# Side-chain replacements in a minibinder against a glutaredoxin domain-containing protein

The starting design is an 83-residue helical minibinder that lays its first two helices against a glutaredoxin domain-containing protein. All structures and binding effects here are computed predictions, not measurements.

Target: MIKIYVMSTCPDCTDVKAQVKGNDKYEVIDIGEHVRNLKEFLKLRDKNPAFDVMKRVGAVGIPCFVLEDGTVTFRPDKAGLQPPVKEEGQSCNIDGSGC

Starting binder: SSSKKKLKEKVIELIKKLRQSPEISEDDVKDVVYDFADNGGRPTRRILRKLKKLVEKLGPDKRREYRELFDELEEEIEEEEES

Computed backbone of the complex, before any changes:
Amino acid sequence: MIKIYVMSTCPDCTDVKAQVKGNDKYEVIDIGEHVRNLKEFLKLRDKNPAFDVMKRVGAVGIPCFVLEDGTVTFRPDKAGLQPPVKEEGQSCNIDGSGC
Amino acid sequence: SSSKKKLKEKVIELIKKLRQSPEISEDDVKDVVYDFADNGGRPTRRILRKLKKLVEKLGPDKRREYRELFDELEEEIEEEEES
């Protein structure tokens, strides 16, 4: 089961939550709904070097994906989800929609 | 410290400036931050392309200001691809 740390007011998190709705392969953990969820996220953020860049630039680091092998990623595609419409080197979306 | 560490710091400082710039959307900055963080703070060709695109939105003066950084990043990426 893949854990996803989100917050309900985060636009990128809203898209991720919609993609995984009703899918038991994913567990959504909203850090804004309970302090215990926030504490869980902070323990992860404090110990995992994947957050070093996030901390340095002043970002929270959500949505955050913890894969079944324990790998932490911030890229939805590594968790089997669609990325947001923005891409490196893009003129259009990767999926061919919009321009 | 290594030149790779120095380049990481320069990229972090550029990202901080991009986050504060009204011309740059939060989503665009977040996209490059995600990629950079996932790669352990090591630049890739994809990350370099994203950074160039964002700096271009700041105008030609800023593009000129960061040209040396982008050349250094390009060299580092090419060396890693050759090893």
């Amino acid at each position: 089961m893949i854990k996803i740390y989100v917050m309900s007011t985060c636009p990128d998190c809203t898209d991720v939550k919609a993609q995984v709705k009703g899918n038991d392969k994913y567990e959504v953990i909203d850090i804004g709904e309970h302090v215990r969820n926030l504490k869980e996220f902070l323990k992860l953020r404090d110990k995992n070097p994947a957050f070093d860049v996030m901390k340095r630039v002043g970002a929270v680091g959500i949505p955050c994906f913890v894969l079944e092998d324990g790998t932490v990623t911030f890229r939805p595609d590594k968790a089997g989800l669609q990325p947001p419409v923005k891409e490196e080197g893009q003129s259009c979306n990767i999926d061919g929609s919009g321009c | 410290s290594s030149s790779k560490k120095k380049l990481k710091e320069k990229v972090i400082e550029l990202i901080k400036k991009l986050r504060q710039s009204p011309e740059i959307s939060e989503d665009d900055v977040k996209d490059v931050v995600y990629d950079f963080a996932d790669n352990g703070g090591r630049p890739t060709r994809r990350i370099l392309r994203k950074l160039k695109k964002l700096v271009e939105k700041l105008g030609p003066d800023k593009r000129r200001e960061y040209r040396e950084l982008f050349d250094e990043l390009e060299e580092e990426i090419e060396e890693e691809e050759e090893s």

Helix 1 runs past target Asp52, Arg56 and Val57. Helix 2 covers a hydrophobic patch formed by target Val53, Met54 and Phe74, with flanking salt bridges to target Asp12, Arg75, Lys78 and Lys86. Each variant is made from the incumbent, meaning the best design so far.

## Arg19Lys + Gly40Leu

Binder Arg19, in helix 1, hydrogen-bonds to the backbone of target Val57 and Gly58, while loop residue Gly40 has no lasting contact. In silico, these replacements should raise affinity, and the variant becomes the incumbent.

Lys19 keeps the bond to Val57, and Leu40 reaches target Pro49 and Ala50. The added hydrophobic contact is a plausible reason, though this variant cannot separate the replacements.

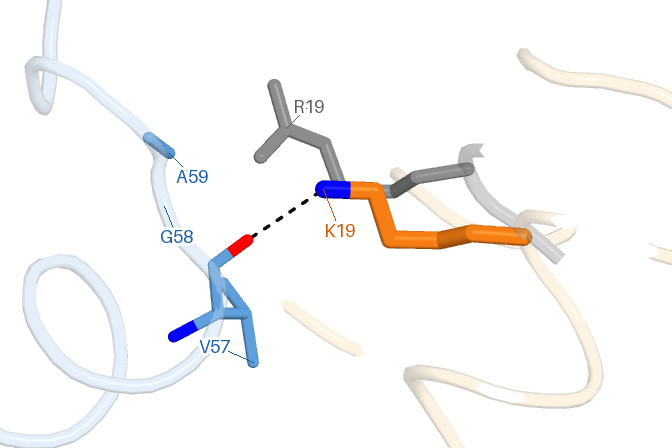
Arg19Lys beside target Val57, Gly58 and Ala59, with the old side chain gray, the new one orange and target residues blue. Only one of the repeated predictions is pictured each time, with dashes for its possible hydrogen bonds; the text goes by what most predictions agree on, which may be fewer bonds.

## Asp35Ser + Phe36Asp

In helix 2, Asp35 forms a salt bridge with target Arg75, and Phe36 rests against target Val53. By the model's reckoning, this variant is a far weaker binder than the incumbent.

It cannot be placed reliably, so its contacts are unknown. Removing a charge pair while putting a carboxylate beside a valine is probably costly.

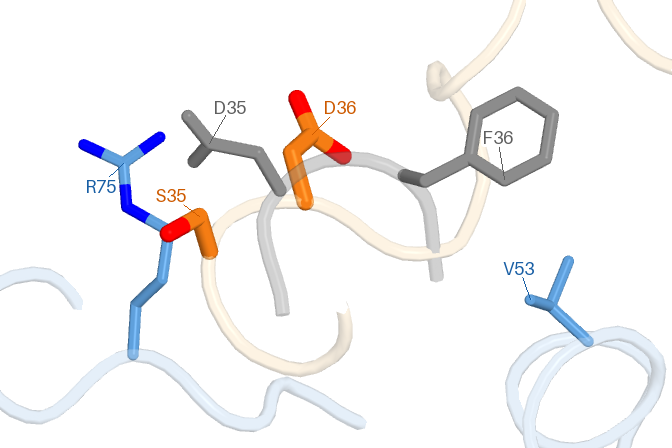
Phe36Asp and Asp35Ser with target Val53 and Arg75.

## Lys16Arg + Phe36Trp + Ala37Ser

Lys16, in helix 1, hydrogen-bonds to the backbone of target Arg56. Phe36 touches target Val53, and Ala37 nestles among target Val53, Met54 and Phe74. Put simply, the trio is predicted to make the binder stick less tightly.

Arg16 keeps the backbone bond but brings its charge near Arg56. Trp36 still meets Val53, whereas Ser37 loses it. Repulsion and a hydroxyl in a greasy site could both contribute.

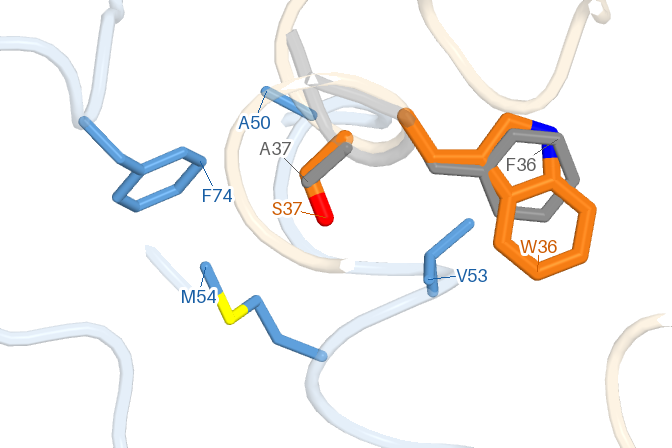
Ala37Ser and Phe36Trp with target Ala50, Val53, Met54 and Phe74.

## Tyr34Asn

Tyr34, in helix 2, hydrogen-bonds to target Asp12 and lies against target Met54 and Phe74. With this replacement, the complex is expected to form more readily, so Asn34 is carried forward.

Asn34 retains only the Phe74 contact, while binder Lys30 now settles against Asp12. The smaller side chain may ease crowding and let its neighbours fit better.

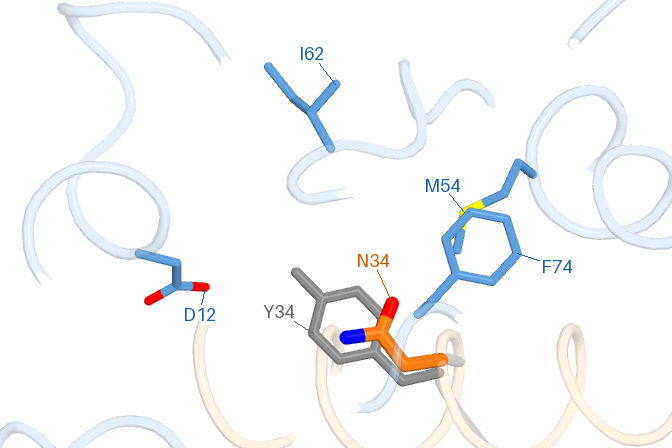
Tyr34Asn with target Asp12, Met54, Ile62 and Phe74.

## Lys16Glu + Lys30His + Asn34Trp

Lys16 grazes target Arg56 and Val57, Lys30 in helix 2 forms a salt bridge with target Asp12, and Asn34 touches target Phe74. In silico, the combination should lower affinity sharply.

Glu16 remains peripheral, His30 only brushes Asp12, and Trp34 contacts target Met54 and Phe74. The lost salt bridge and the return of bulk at position 34 are both suspects.

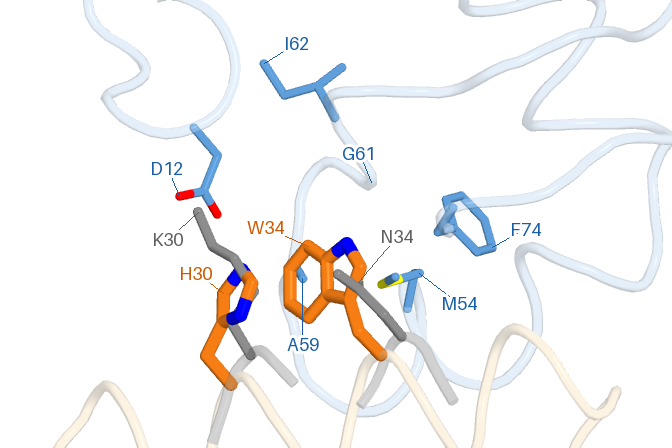
Asn34Trp and Lys30His with target Asp12, Met54, Ile62 and Phe74.

## Ile15Thr + Val33Ser

Ile15 in helix 1 and Val33 in helix 2 both lean on target Val57, and Val33 also meets target Met54. The model reckons this variant a weaker binder than the incumbent.

Thr15 still reaches Val57, but Ser33 merely skims target Val53 and Met54. Smaller, more polar side chains probably cover this hydrophobic surface less well.

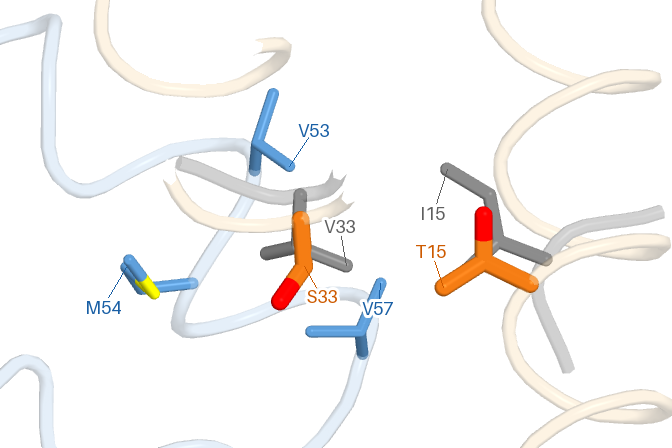
Val33Ser and Ile15Thr with target Val53, Met54 and Val57.

## Ser2Asn + Val33Met

Ser2, at the start of helix 1, lies outside the interface, while Val33 contacts target Met54 and Val57. Put simply, the binder is predicted to stick about as before, and the incumbent stays.

Asn2 makes no lasting contact. Met33 keeps valine's partners and adds target Ala59, suggesting that a longer hydrophobic side chain fits without clear benefit.

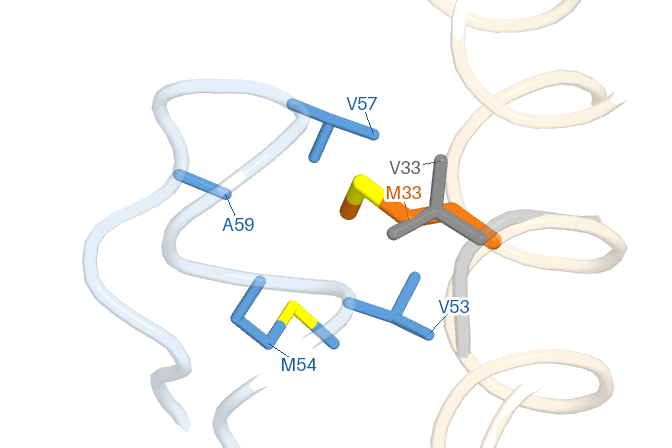
Val33Met with target Val53, Met54, Val57 and Ala59.

## Ile12Asp

Binder Ile12, in helix 1, lies against target Arg56. If it becomes aspartate, the complex is expected to form far less readily.

The new aspartate pairs with Arg56, but the salt bridges from binder Glu9 to Arg56 and binder Lys8 to target Asp52 disappear. It seems to displace an existing partner while sacrificing nonpolar contact, so a new salt bridge can be a net loss.

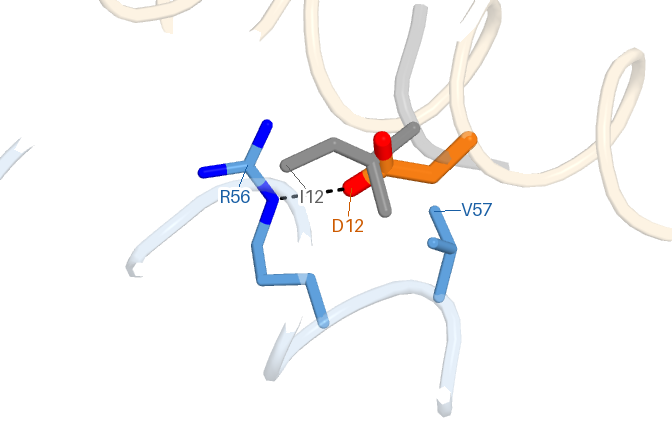
Ile12Asp with target Arg56 and Val57.

## Lys30Glu + Leu40Asp

Lys30 pairs with target Asp12, and Leu40 covers target Pro49 and Ala50. In silico, these replacements should greatly lower affinity.

Neither new carboxylate keeps a contact with the target. The likely cost is losing a charge pair and a hydrophobic contact together.

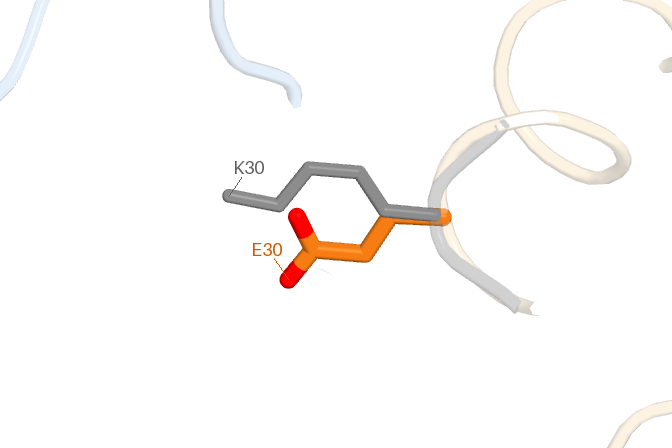
Lys30Glu, with the old binder laid onto the new pose and no target residue near enough to draw.

## Ile12Trp + Asp38Trp

Ile12 touches target Arg56. Asp38, in helix 2, hydrogen-bonds to target Thr73 and the Phe74 backbone, rests against target Arg75 and pairs with target Lys78. By the model's reckoning, this variant binds far more weakly than the incumbent.

No dependable binding geometry emerges. Tryptophan cannot reproduce the aspartate's polar network, and its bulk may be a problem at either position.

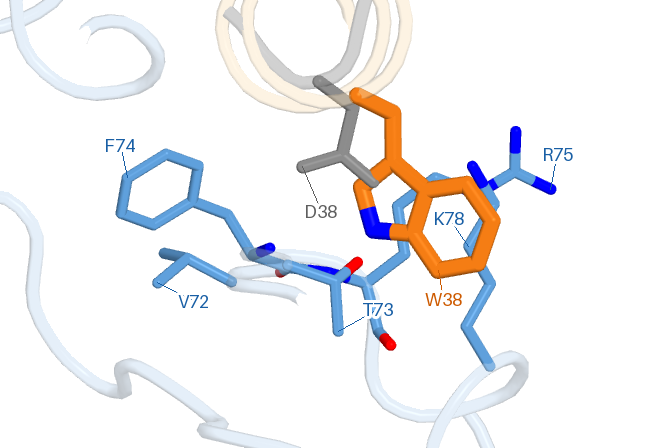
Asp38Trp laid onto the earlier design's pose, with target Val72, Thr73, Phe74, Arg75 and Lys78.

## Lys8Phe + Lys19Leu

In helix 1, Lys8 forms a salt bridge with target Asp52, and Lys19 bonds to the backbone of target Val57. In short, the modelled binder sticks about as tightly as before, so neither replacement is kept from this variant.

Phe8 lies against target Val53 and Arg56, while Leu19 hardly reaches Val57. New nonpolar contact may offset the lost polar interactions.

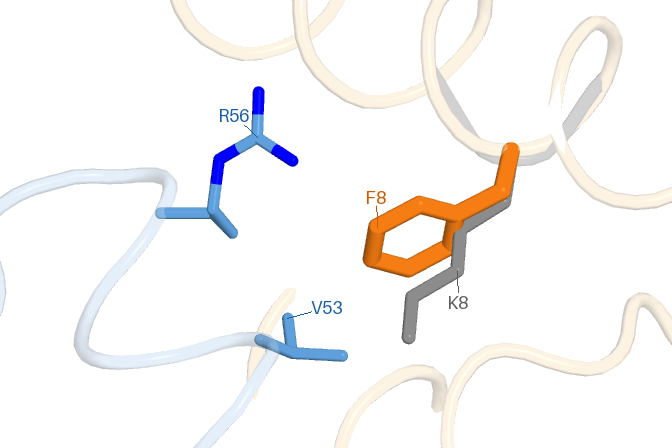
Lys8Phe with target Val53 and Arg56, the old binder laid onto the new pose.

## Ile12Val + Lys19Asp + Asp38Glu

Ile12 meets target Arg56, Lys19 bonds to target Val57, and Asp38 engages target Thr73, Phe74, Arg75 and Lys78. With these replacements, the complex is predicted to form much less readily.

Val12 touches Arg56 and Val57, and Glu38 preserves the polar network. Asp19 loses contact, and binder Leu40 leaves target Pro49 and Ala50. Aspartate cannot donate lysine's hydrogen bond, and the longer Glu38 might shift the nearby loop, but neither cause is isolated.

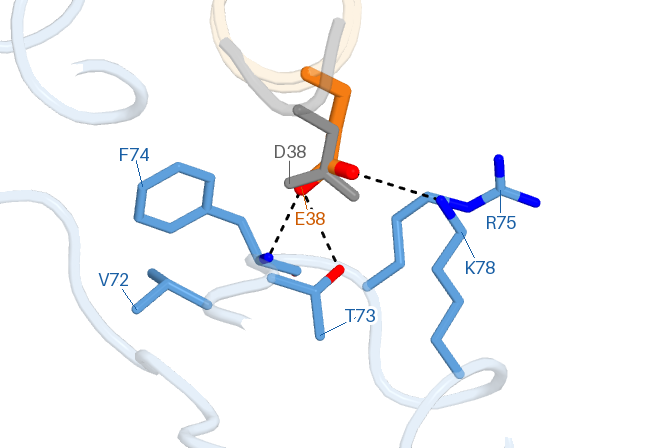
Asp38Glu with target Val72, Thr73, Phe74, Arg75 and Lys78.

## Leu40Asn

Loop residue Leu40 sits on target Pro49 and Ala50. In silico, this replacement should lower affinity.

Asn40 only brushes Ala50. Because asparagine is similar in size but polar, this single replacement suggests that leucine's hydrophobic contact matters.

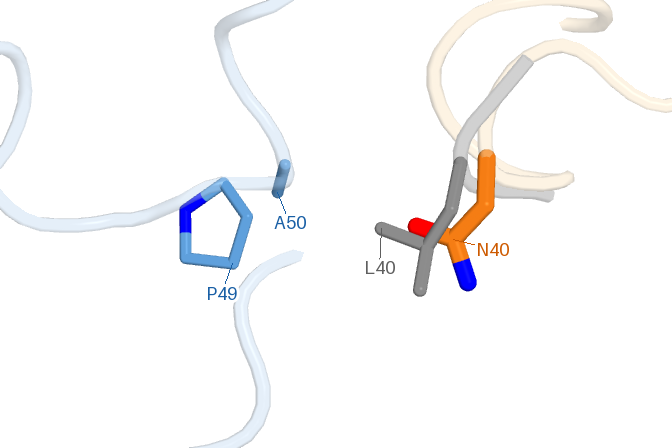
Leu40Asn with target Pro49 and Ala50.

## Glu23Ser + Lys30Glu

Glu23 sits in a loop off the interface, and Lys30 pairs with target Asp12. The model rates this variant a weaker binder than the incumbent.

Ser23 stays out of contact, while Glu30 puts negative charge near Asp12. Turning attraction into repulsion is the likelier cause.

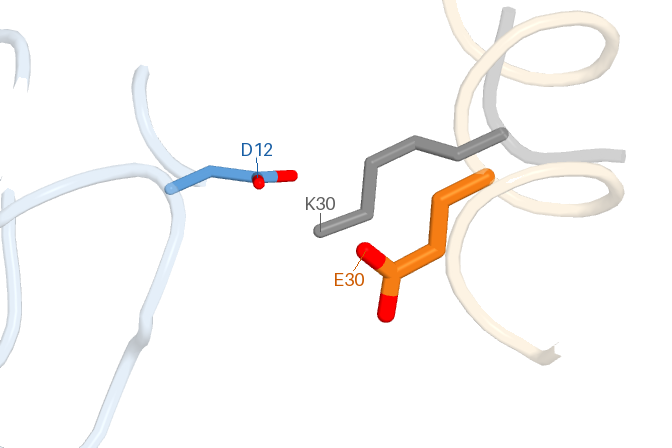
Lys30Glu with target Asp12.

## Glu9Gln + Lys16Glu

In helix 1, Glu9 forms a salt bridge with target Arg56, and Lys16 skims target Arg56 and Val57. Put simply, the predicted grip is about the same, and the incumbent stays.

Gln9 hydrogen-bonds to Arg56, and Glu16 remains marginal. A neutral polar partner for that arginine appears adequate here.

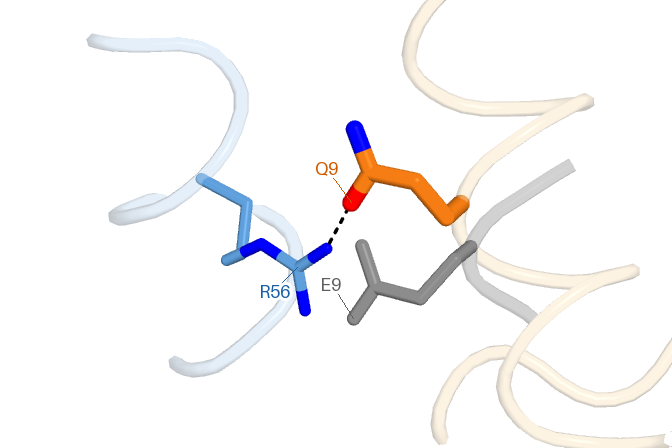
Glu9Gln with target Arg56.

## Glu23Lys

Loop residue Glu23 has no regular partner on the target. If its charge is reversed, the complex is expected to form about as readily, leaving the incumbent in place.

Lys23 also finds no partner, which probably explains the indifference.

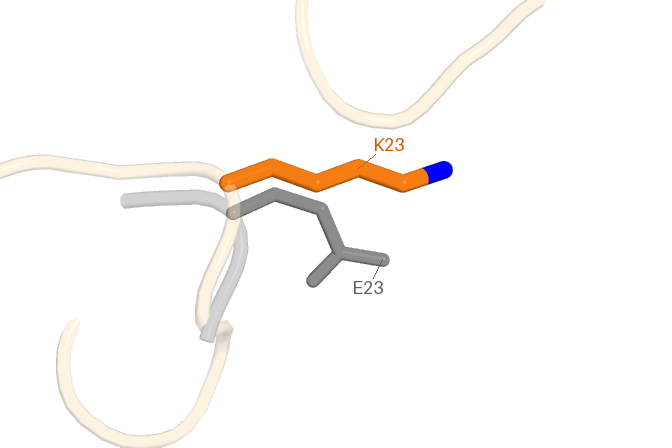
Glu23Lys, with no target residue near enough to draw.

## Lys8Phe + Glu26Arg + Glu82Ala

Lys8 pairs with target Asp52, while Glu26 in helix 2 and Glu82 in helix 4 have no lasting target contact. In silico, these replacements should raise affinity, and all are kept.

Phe8 rests on target Val53 and Arg56, while Arg26 and Ala82 stay out of contact. Phe8 made the same contacts alongside Lys19Leu without a gain. Either that replacement masked a benefit or the charge changes help here; the contacts cannot settle which.

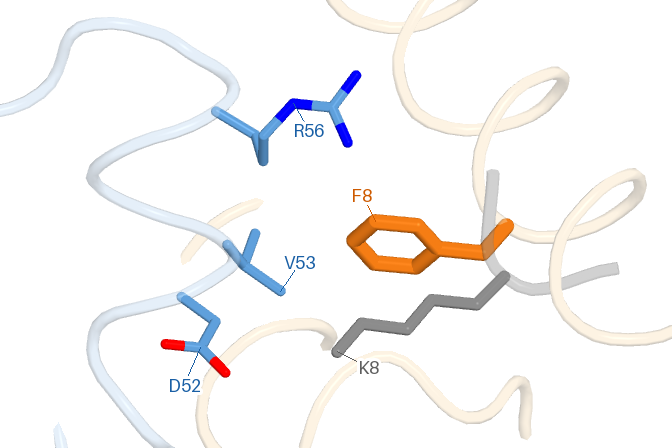
Lys8Phe with target Asp52, Val53 and Arg56.

## The resulting design

The overall best carries Lys8Phe + Arg19Lys + Glu26Arg + Tyr34Asn + Gly40Leu + Glu82Ala. It is predicted to bind far better than the start, with a confidently modelled interface.

Final binder: SSSKKKLFEKVIELIKKLKQSPEISRDDVKDVVNDFADNLGRPTRRILRKLKKLVEKLGPDKRREYRELFDELEEEIEEEEAS

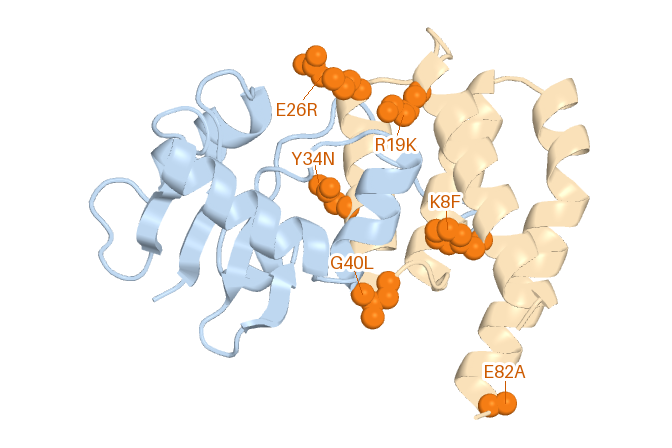
The final complex, with the target pale blue, the binder pale orange and side chains that differ from the start as orange spheres.

## What this target wants

The predictions favor a hydrophobic centre: binder Ile15, Val33, Phe36 and a small Ala37 over target Val53, Met54, Val57 and Phe74, extended by Leu40 onto target Pro49 and Ala50. Methionine is tolerated at 33. Isoleucine suits position 12 against target Arg56, phenylalanine fits at 8, and asparagine is preferred to tyrosine at 34.

Around that centre, they favor Lys30 facing target Asp12, Asp35 facing target Arg75, Asp38 engaging target Thr73 and Lys78, and probably a hydrogen-bond donor at 19. These preferences are less certain because they come from combined replacements. Binder positions 2 and 23 look permissive.

The modelled results argue against acidic residues at binder positions 12 and 30, polar replacements in the hydrophobic centre or at 40, and probably tryptophan at 34 or 38.